A nanobody against the helical face of a hemerythrin-like protein

The surface covered by this nanobody lay across two helices and an adjoining loop of a hemerythrin-like domain-containing protein from Alphaproteobacteria. It offered a stretch of valine, leucine and methionine, bordered by acidic side chains and an arginine. All structures were modelled, and computation, not experiment, decided whether a mutation strengthened binding, weakened it or left it alone.

The target had this sequence: MKVGIPSVDFEHKALIDEINALGDLLETNTAVDKITARLGAIHALIEGHFALEEKIMLDMGYNGYHAHKEDHNRLLEQIRDIMDDTVVADQVDIAATLGARLDAWFSVHLRTFDRSFHTHIKS

The starting nanobody had this one: QLQLVESGGGLVQAGGSLRLSCTASGSTRVMGWFRQGPGKEREFVAVINVKTGNTYYVDSVKGRFTISRDNAKNTLYLQMNSLKSEDTAVYYCAAISSSDPFEFYWGKGTRVTVSS

This is the structural model for those sequences.
């Protein structure tokens, strides 16, 4: 799903690419410290991406900024819990379900950002 | 930086038991044990999710080793029963800090030698 802001859309694609690479690592029984490092890279991308979205909203005077930032904090907590579970799970078992869990999480984020931001831009 | 201090290693006869301890200097999200045998690469042994208590073990230690944690003491344990000569290794405590990105911090290791 695209939101029509090139820098934000680029970061969404980069995040999806990293999540797919994680799935590949899990399918190959990669050492847990390498899985953990990959999760760290993904978490850093998510934090940076949310900071970019929040800066854009703040710069444009978006009245929903504080509510959206709170949603970002909740999403960051959710993804951290998913990632902690990935570190302690059987890699084969978690690989079978991780893609669906992350896709669902990511879809909530895109719909939340798109709804709020698209409405603001058109007004 | 998170610091991890292991203890409890030593010499034990095959079939015996030993309990390893690891004290962490700060809050953690995941803790675990790895080991490195002579001439071998470091390998995963067991991990625990601090928040949920969920655990996972390498197959070779299932039923023999138990990972646990004392939250009040910020201390991780590995109870090792029915020890075999192939369990001989340096055992490393590992943890992911609550305050840092997903990066394992490592202890100095404690040596376990299982004699026949």
């Amino acid at each position: 799903m695209k939101v029509g802001i090139p820098s934000v859309d680029f970061e969404h694609k980069a995040l999806i690419d990293e999540i797919n690479a994680l799935g590949d690592l899990l399918e190959t029984n990669t050492a847990v410290d390498k899985i953990t490092a990959r999760l760290g890279a993904i978490h850093a991308l998510i934090e940076g991406h949310f900071a970019l979205e929040e800066k854009i909203m703040l710069d444009m005077g978006y009245n929903g900024y504080h509510a959206h930032k709170e949603d970002h904090n909740r999403l960051l907590e959710q993804i951290r819990d998913i990632m902690d579970d990935t570190v302690v799970a059987d890699q084969v078992d978690i690989a079978a379900t991780l893609g669906a869990r992350l896709d669902a999480w990511f879809s909530v984020h895109l719909r939340t950002f798109d709804r709020s931001f698209h409405t603001h831009i058109k007004s | 930086q998170l610091q991890l201090v292991e203890s409890g290693g030593g010499l034990v006869q095959a079939g015996g038991s030993l309990r390893l301890s690891c004290t962490a200097s700060g809050s953690t999200r995941v803790m675990g044990w790895f080991r490195q045998g002579p001439g071998k690469e470091r390998e995963f042994v067991a991990v625990i999710n601090v928040k949920t208590g969920n655990t996972y073990y390498v197959d070779s230690v299932k039923g023999r080793f138990t990972i646990s944690r004392d939250n009040a003491k910020n201390t991780l344990y590995l109870q090792m029963n029915s020890l075999k000569s192939e369990d001989t290794a340096v055992y490393y405590c590992a943890a992911i800090s609550s305050s840092d990105p997903f990066e394992f911090y490592w202890g100095k290791g404690t040596r376990v030698t299982v004699s026949s």

Numbering ran sequentially along each chain, not by an antibody scheme. Each mutant was compared with the template, meaning the best design up to that point.

We begin with R29Y. The binder's Arg29 formed salt bridges with the target's Asp81 and Asp84, while lying against the like-charged Arg80. Predicted binding was far weaker, and the mutant could not be placed reliably. The salt bridges probably outweighed any repulsion between the arginines.

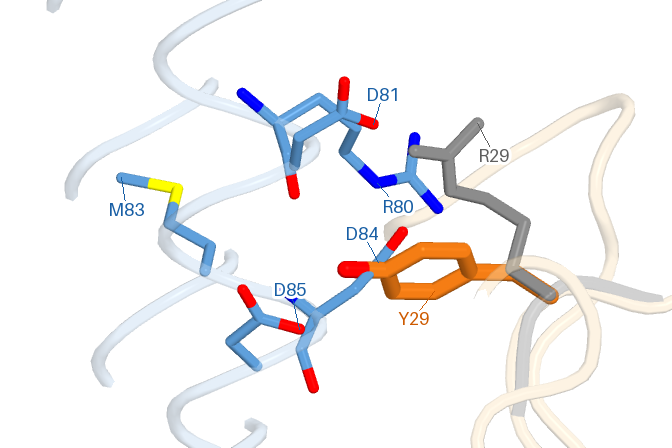
R29Y is overlaid on the template's pose near target Arg80, Asp81 and Asp84, with the old side chain gray, the new one orange and target residues blue. Here and below, any dashes link polar atoms that lie close in one sampled model; the text counts only contacts that most of the models share.

F104H changed a phenylalanine that rested on the target's Thr36. This was computed to be highly unfavorable, and no trustworthy complex emerged. The smaller, more polar histidine may have been a poor cover for the threonine's methyl group.

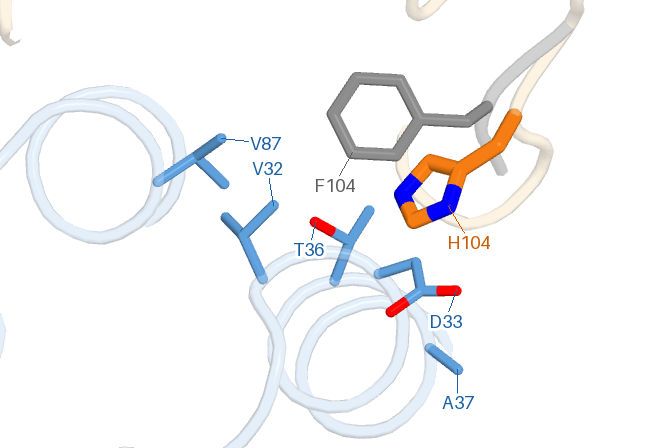
F104H is superimposed on the template's pose beside target Val32, Thr36 and Val87.

F102K replaced a ring nestled among the target's Thr36, Leu39, Gly40, His43, Arg80, Met83 and Val87. Predicted binding became much weaker, with no dependable orientation. Lysine would presumably have put a charge in a largely nonpolar pocket between the helices.

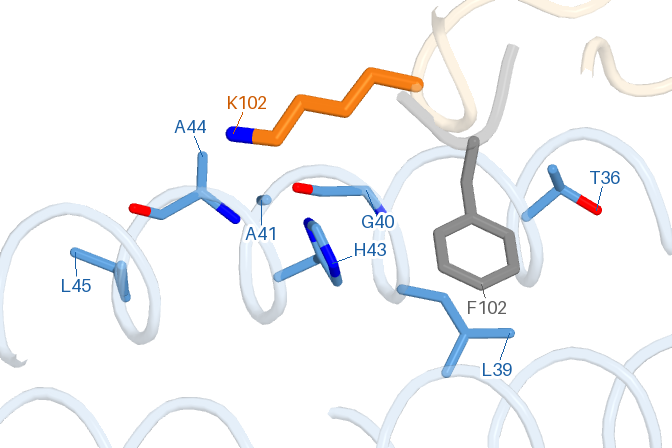
F102K is laid onto the template's pose by target Thr36, Leu39, Gly40 and His43.

In V30W, tryptophan took the place of a valine touching the target's Asp84 and Val87. The calculation found this very unfavorable and gave no convincing binding mode. There was probably too little room for the double ring.

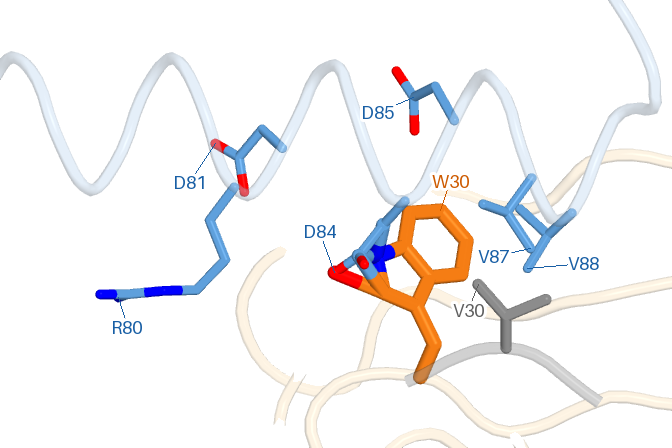
V30W is shown with target Asp84, Val87 and Val88.

F102Y added a hydroxyl to the ring lying between the target's Leu39 and Met83. Predicted binding was far stronger, and this mutant became the template. The tyrosine still contacted target Leu39, Gly40, His43 and Met83, and it hydrogen-bonded to the Asp84 side chain and the backbone of Met83 and Asp84. The hydroxyl apparently found polar partners while the ring went on filling the pocket. The binder's Phe34 also gained contact with target Asp33.

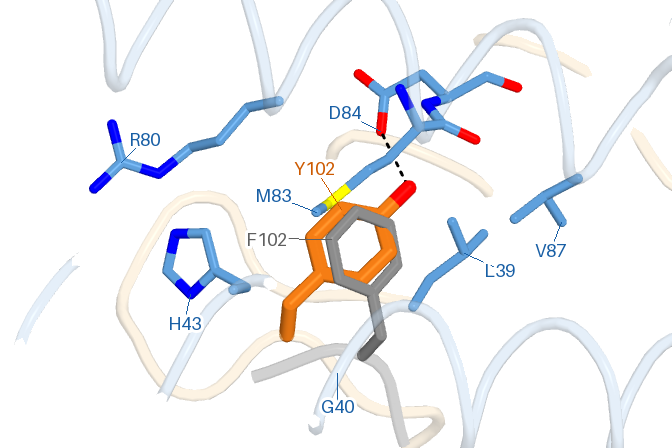
F102Y appears among target Leu39, His43, Met83 and Asp84.

D100G removed a side chain that only grazed the target's Arg80. The mutation was computed to be favorable and was carried forward with F102Y. The glycine merely brushed target His43, and some contacts disappeared, including a hydrogen bond from binder Asn49 to target Asp85, so contacts did not explain the gain. Glycine may have eased the loop's backbone, or it may have helped to shed a negative charge near an acidic surface.

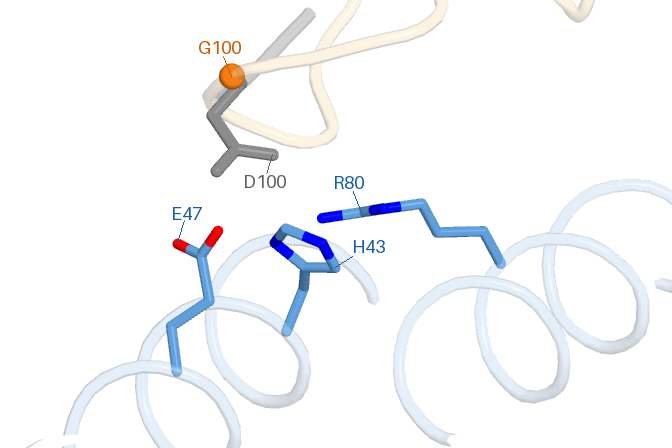
D100G is drawn with target His43, Glu47 and Arg80.

G100L put leucine where that glycine had scarcely reached the target's His43. Predicted binding was weaker. The leucine settled against His43, but the binder's Tyr102 lost its own contact there, and binder Arg29 lost a salt bridge that the template made with target Glu77. Since glycine outranked both aspartate and leucine, small size or flexibility seemed to matter here.

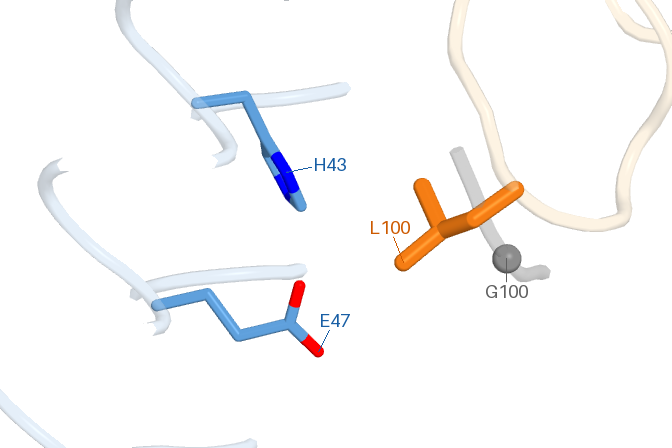
G100L is seen beside target His43 and Glu47.

Y102H altered the tyrosine, which in this template touched the target's Thr36, Leu39, His43, Met83 and Val87 and hydrogen-bonded to Met83 and Asp84. It was computed to be strongly unfavorable. Histidine bonded to the Asp84 side chain and the Thr36 backbone, but lost His43, Val87 and the backbone bonds to Met83 and Asp84. The shorter ring likely could not span the pocket.

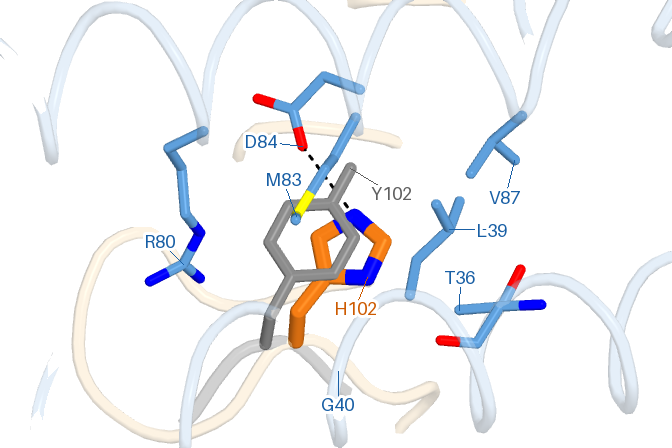
Y102H is shown among target Thr36, Leu39, Met83 and Asp84.

Y102W placed a larger ring where tyrosine had bonded to the target's Met83 and Asp84. The result was weaker predicted binding. Tryptophan kept the packing partners, added target Arg80 and bonded to the Asp84 side chain, but made neither backbone bond. Extra bulk apparently could not replace a well-placed hydroxyl.

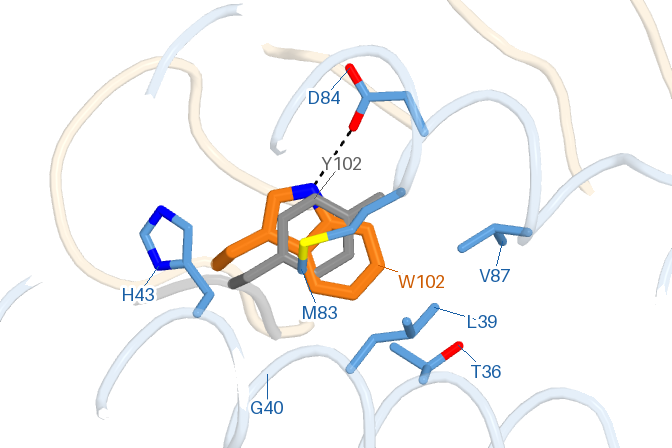
Y102W is pictured with target His43, Met83, Asp84 and Val87.

T55A trimmed a threonine at the very edge of the target's Val88. Predicted binding was about the same, and the template was kept. Alanine was equally marginal to Val88, suggesting that this side chain contributed little.

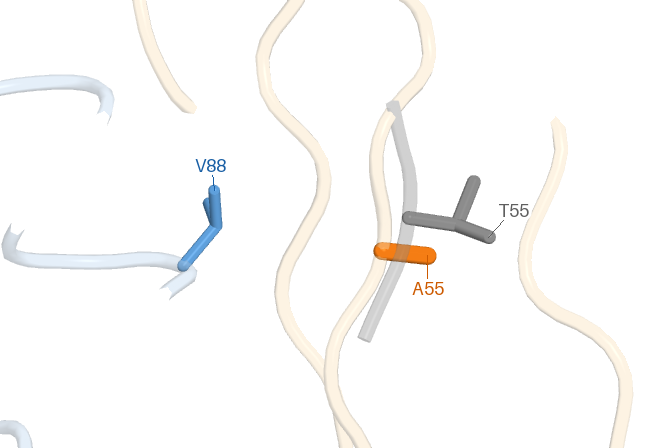
T55A is drawn next to target Val88.

S98Q lengthened a serine that made only glancing contact with the target's Arg80. This was computed to be essentially neutral and was not retained. Glutamine just skimmed target Glu77, probably too lightly to matter.

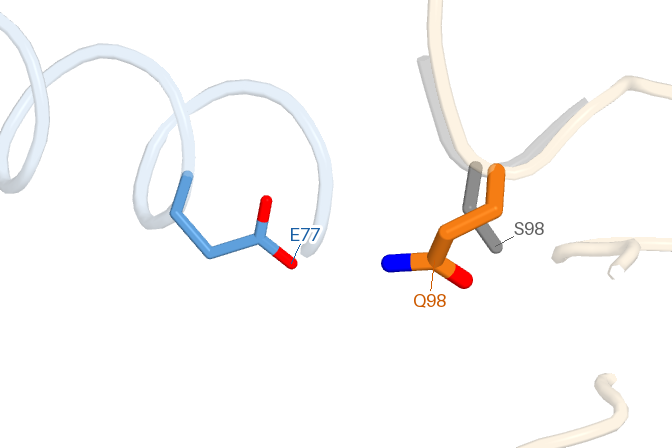
S98Q appears alongside target Glu77.

V47E introduced an acid where valine had leaned on the target's Val88. Predicted binding was far weaker, and the model settled on no reliable complex. The likely cost was burying a carboxylate against a nonpolar side chain, on a face already rich in acids.

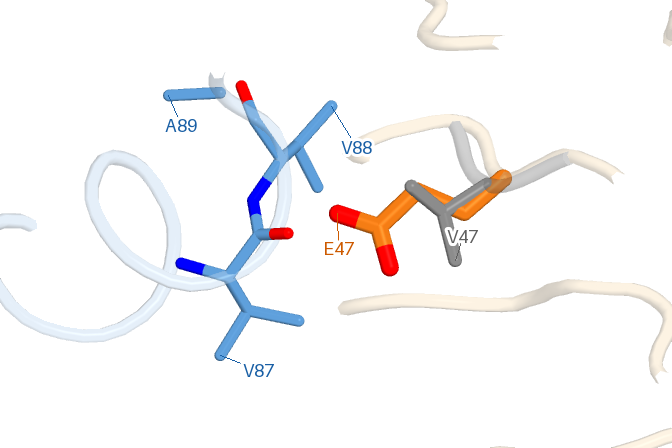
V47E is overlaid on the template's pose near target Val87, Val88 and Ala89.

Y102F removed the hydroxyl that bonded to the target's Met83 and Asp84, now with Gly100 in the binder. The reversal was computed to be unfavorable. Phenylalanine still filled the pocket, from target Thr36 and His43 across to Val87, but made no hydrogen bonds. This supported the idea that those bonds gave tyrosine its advantage.

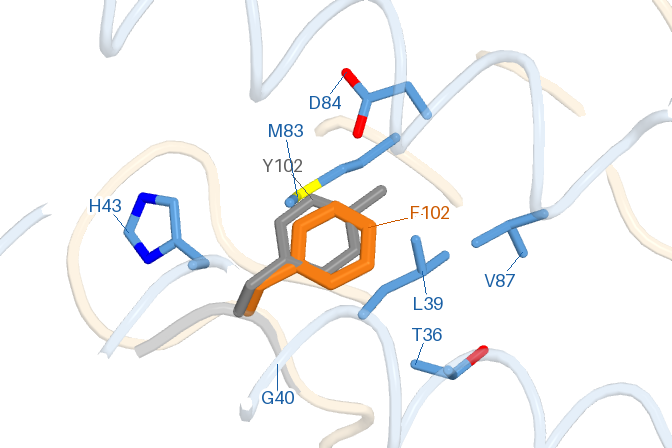
Y102F is shown among target Thr36, His43, Met83, Asp84 and Val87.

Y102T exchanged the tyrosine bridging both target helices for a short side chain that also carried a hydroxyl. Much weaker binding was predicted. Threonine touched only target Gly40, and the binder's Arg29 lost its salt bridges to target Glu77 and Asp81. A hydroxyl seemed of little use without a ring to carry it across the pocket.

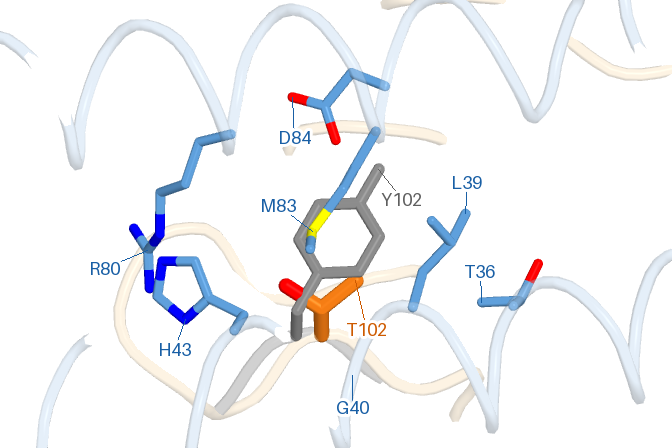
Y102T is seen with target Gly40, Met83 and Asp84.

V30I added one carbon to a valine that, in this template, met the target's Asp84 and Val88. Predicted binding hardly changed, so valine stayed. Isoleucine kept Asp84 and touched target Val87 instead of Val88. The site apparently accepted a modest enlargement, though not one as great as tryptophan.

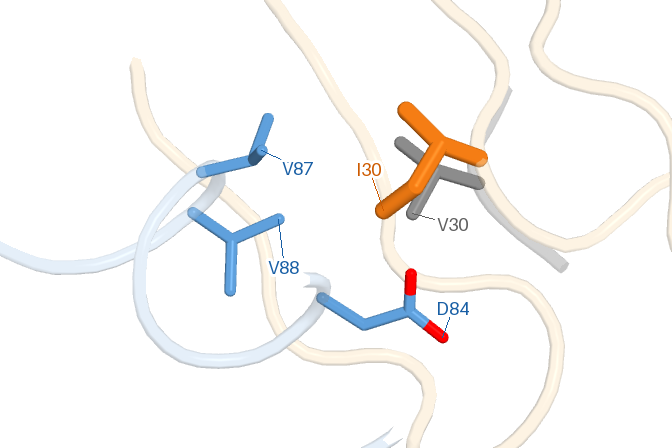
V30I is drawn against target Asp84, Val87 and Val88.

N49S shortened an asparagine lying on the target's Val88. The computed effect was negligible, and the template stood. Serine maintained that contact, which suggested that either small polar residue could serve.

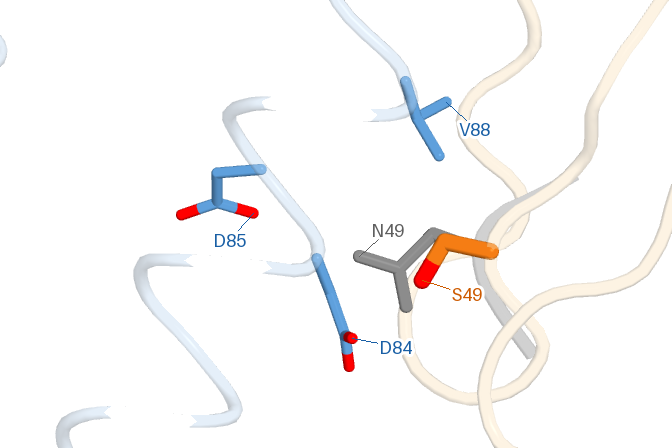
N49S appears near target Asp84, Asp85 and Val88.

Y102K put lysine in place of the ring that lay against the target's Leu39 and His43 and bonded to Met83 and Asp84. It was computed to be severely unfavorable, leaving no credible arrangement to inspect. As when it replaced phenylalanine, a flexible, charged chain was probably a poor match for this pocket.

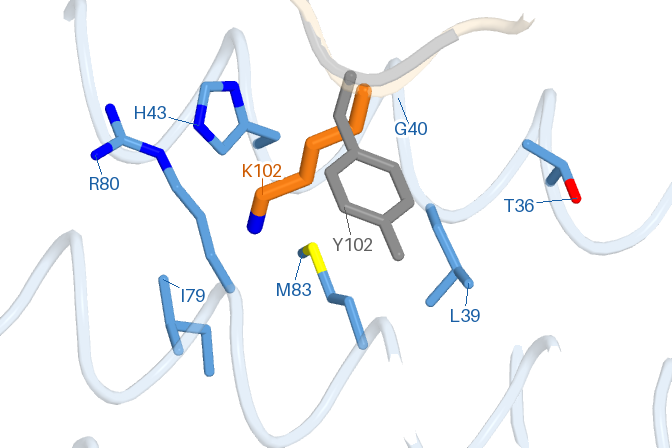
Y102K is superimposed on the template's pose among target Leu39, His43, Arg80 and Met83.

The best design of the series was therefore D100G+F102Y, with a confidently modelled interface and far stronger predicted binding than the starting nanobody.

Its sequence was: QLQLVESGGGLVQAGGSLRLSCTASGSTRVMGWFRQGPGKEREFVAVINVKTGNTYYVDSVKGRFTISRDNAKNTLYLQMNSLKSEDTAVYYCAAISSSGPYEFYWGKGTRVTVSS

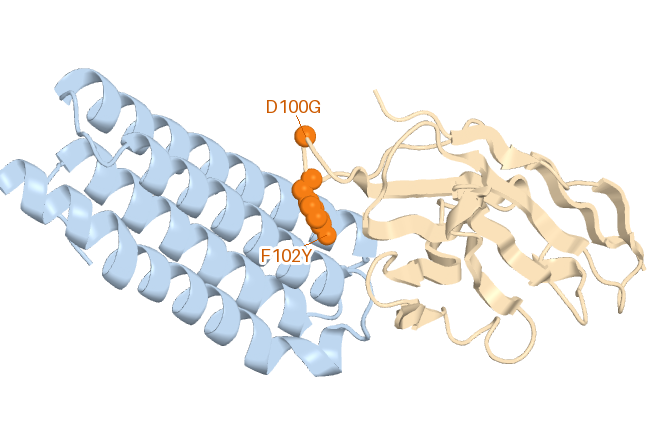
The whole final complex shows the target in pale blue and the binder in pale orange, with orange spheres marking D100G+F102Y.

So what did this target want from a binder? The predictions favored a tyrosine at binder position 102, with its ring between the helices and its hydroxyl reaching target Met83 and Asp84. Around it they favored Arg29, facing target Glu77, Asp81 and Asp84, and nonpolar side chains over target Thr36, Val87 and Val88, supplied by the binder's Phe104, Val47 and a valine or isoleucine at position 30. Glycine was preferred at binder position 100, while positions 49, 55 and 98 tolerated the one substitution tried at each. The binder's Phe34, Phe44, Lys51 and Tyr56 also made contacts, but their importance went untested.

The predictions argued against tyrosine at binder position 29, tryptophan at 30, an acid at 47, aspartate or leucine at 100, and histidine at 104. At position 102, phenylalanine and tryptophan fell short of tyrosine, and the smaller or charged side chains tried fell far short.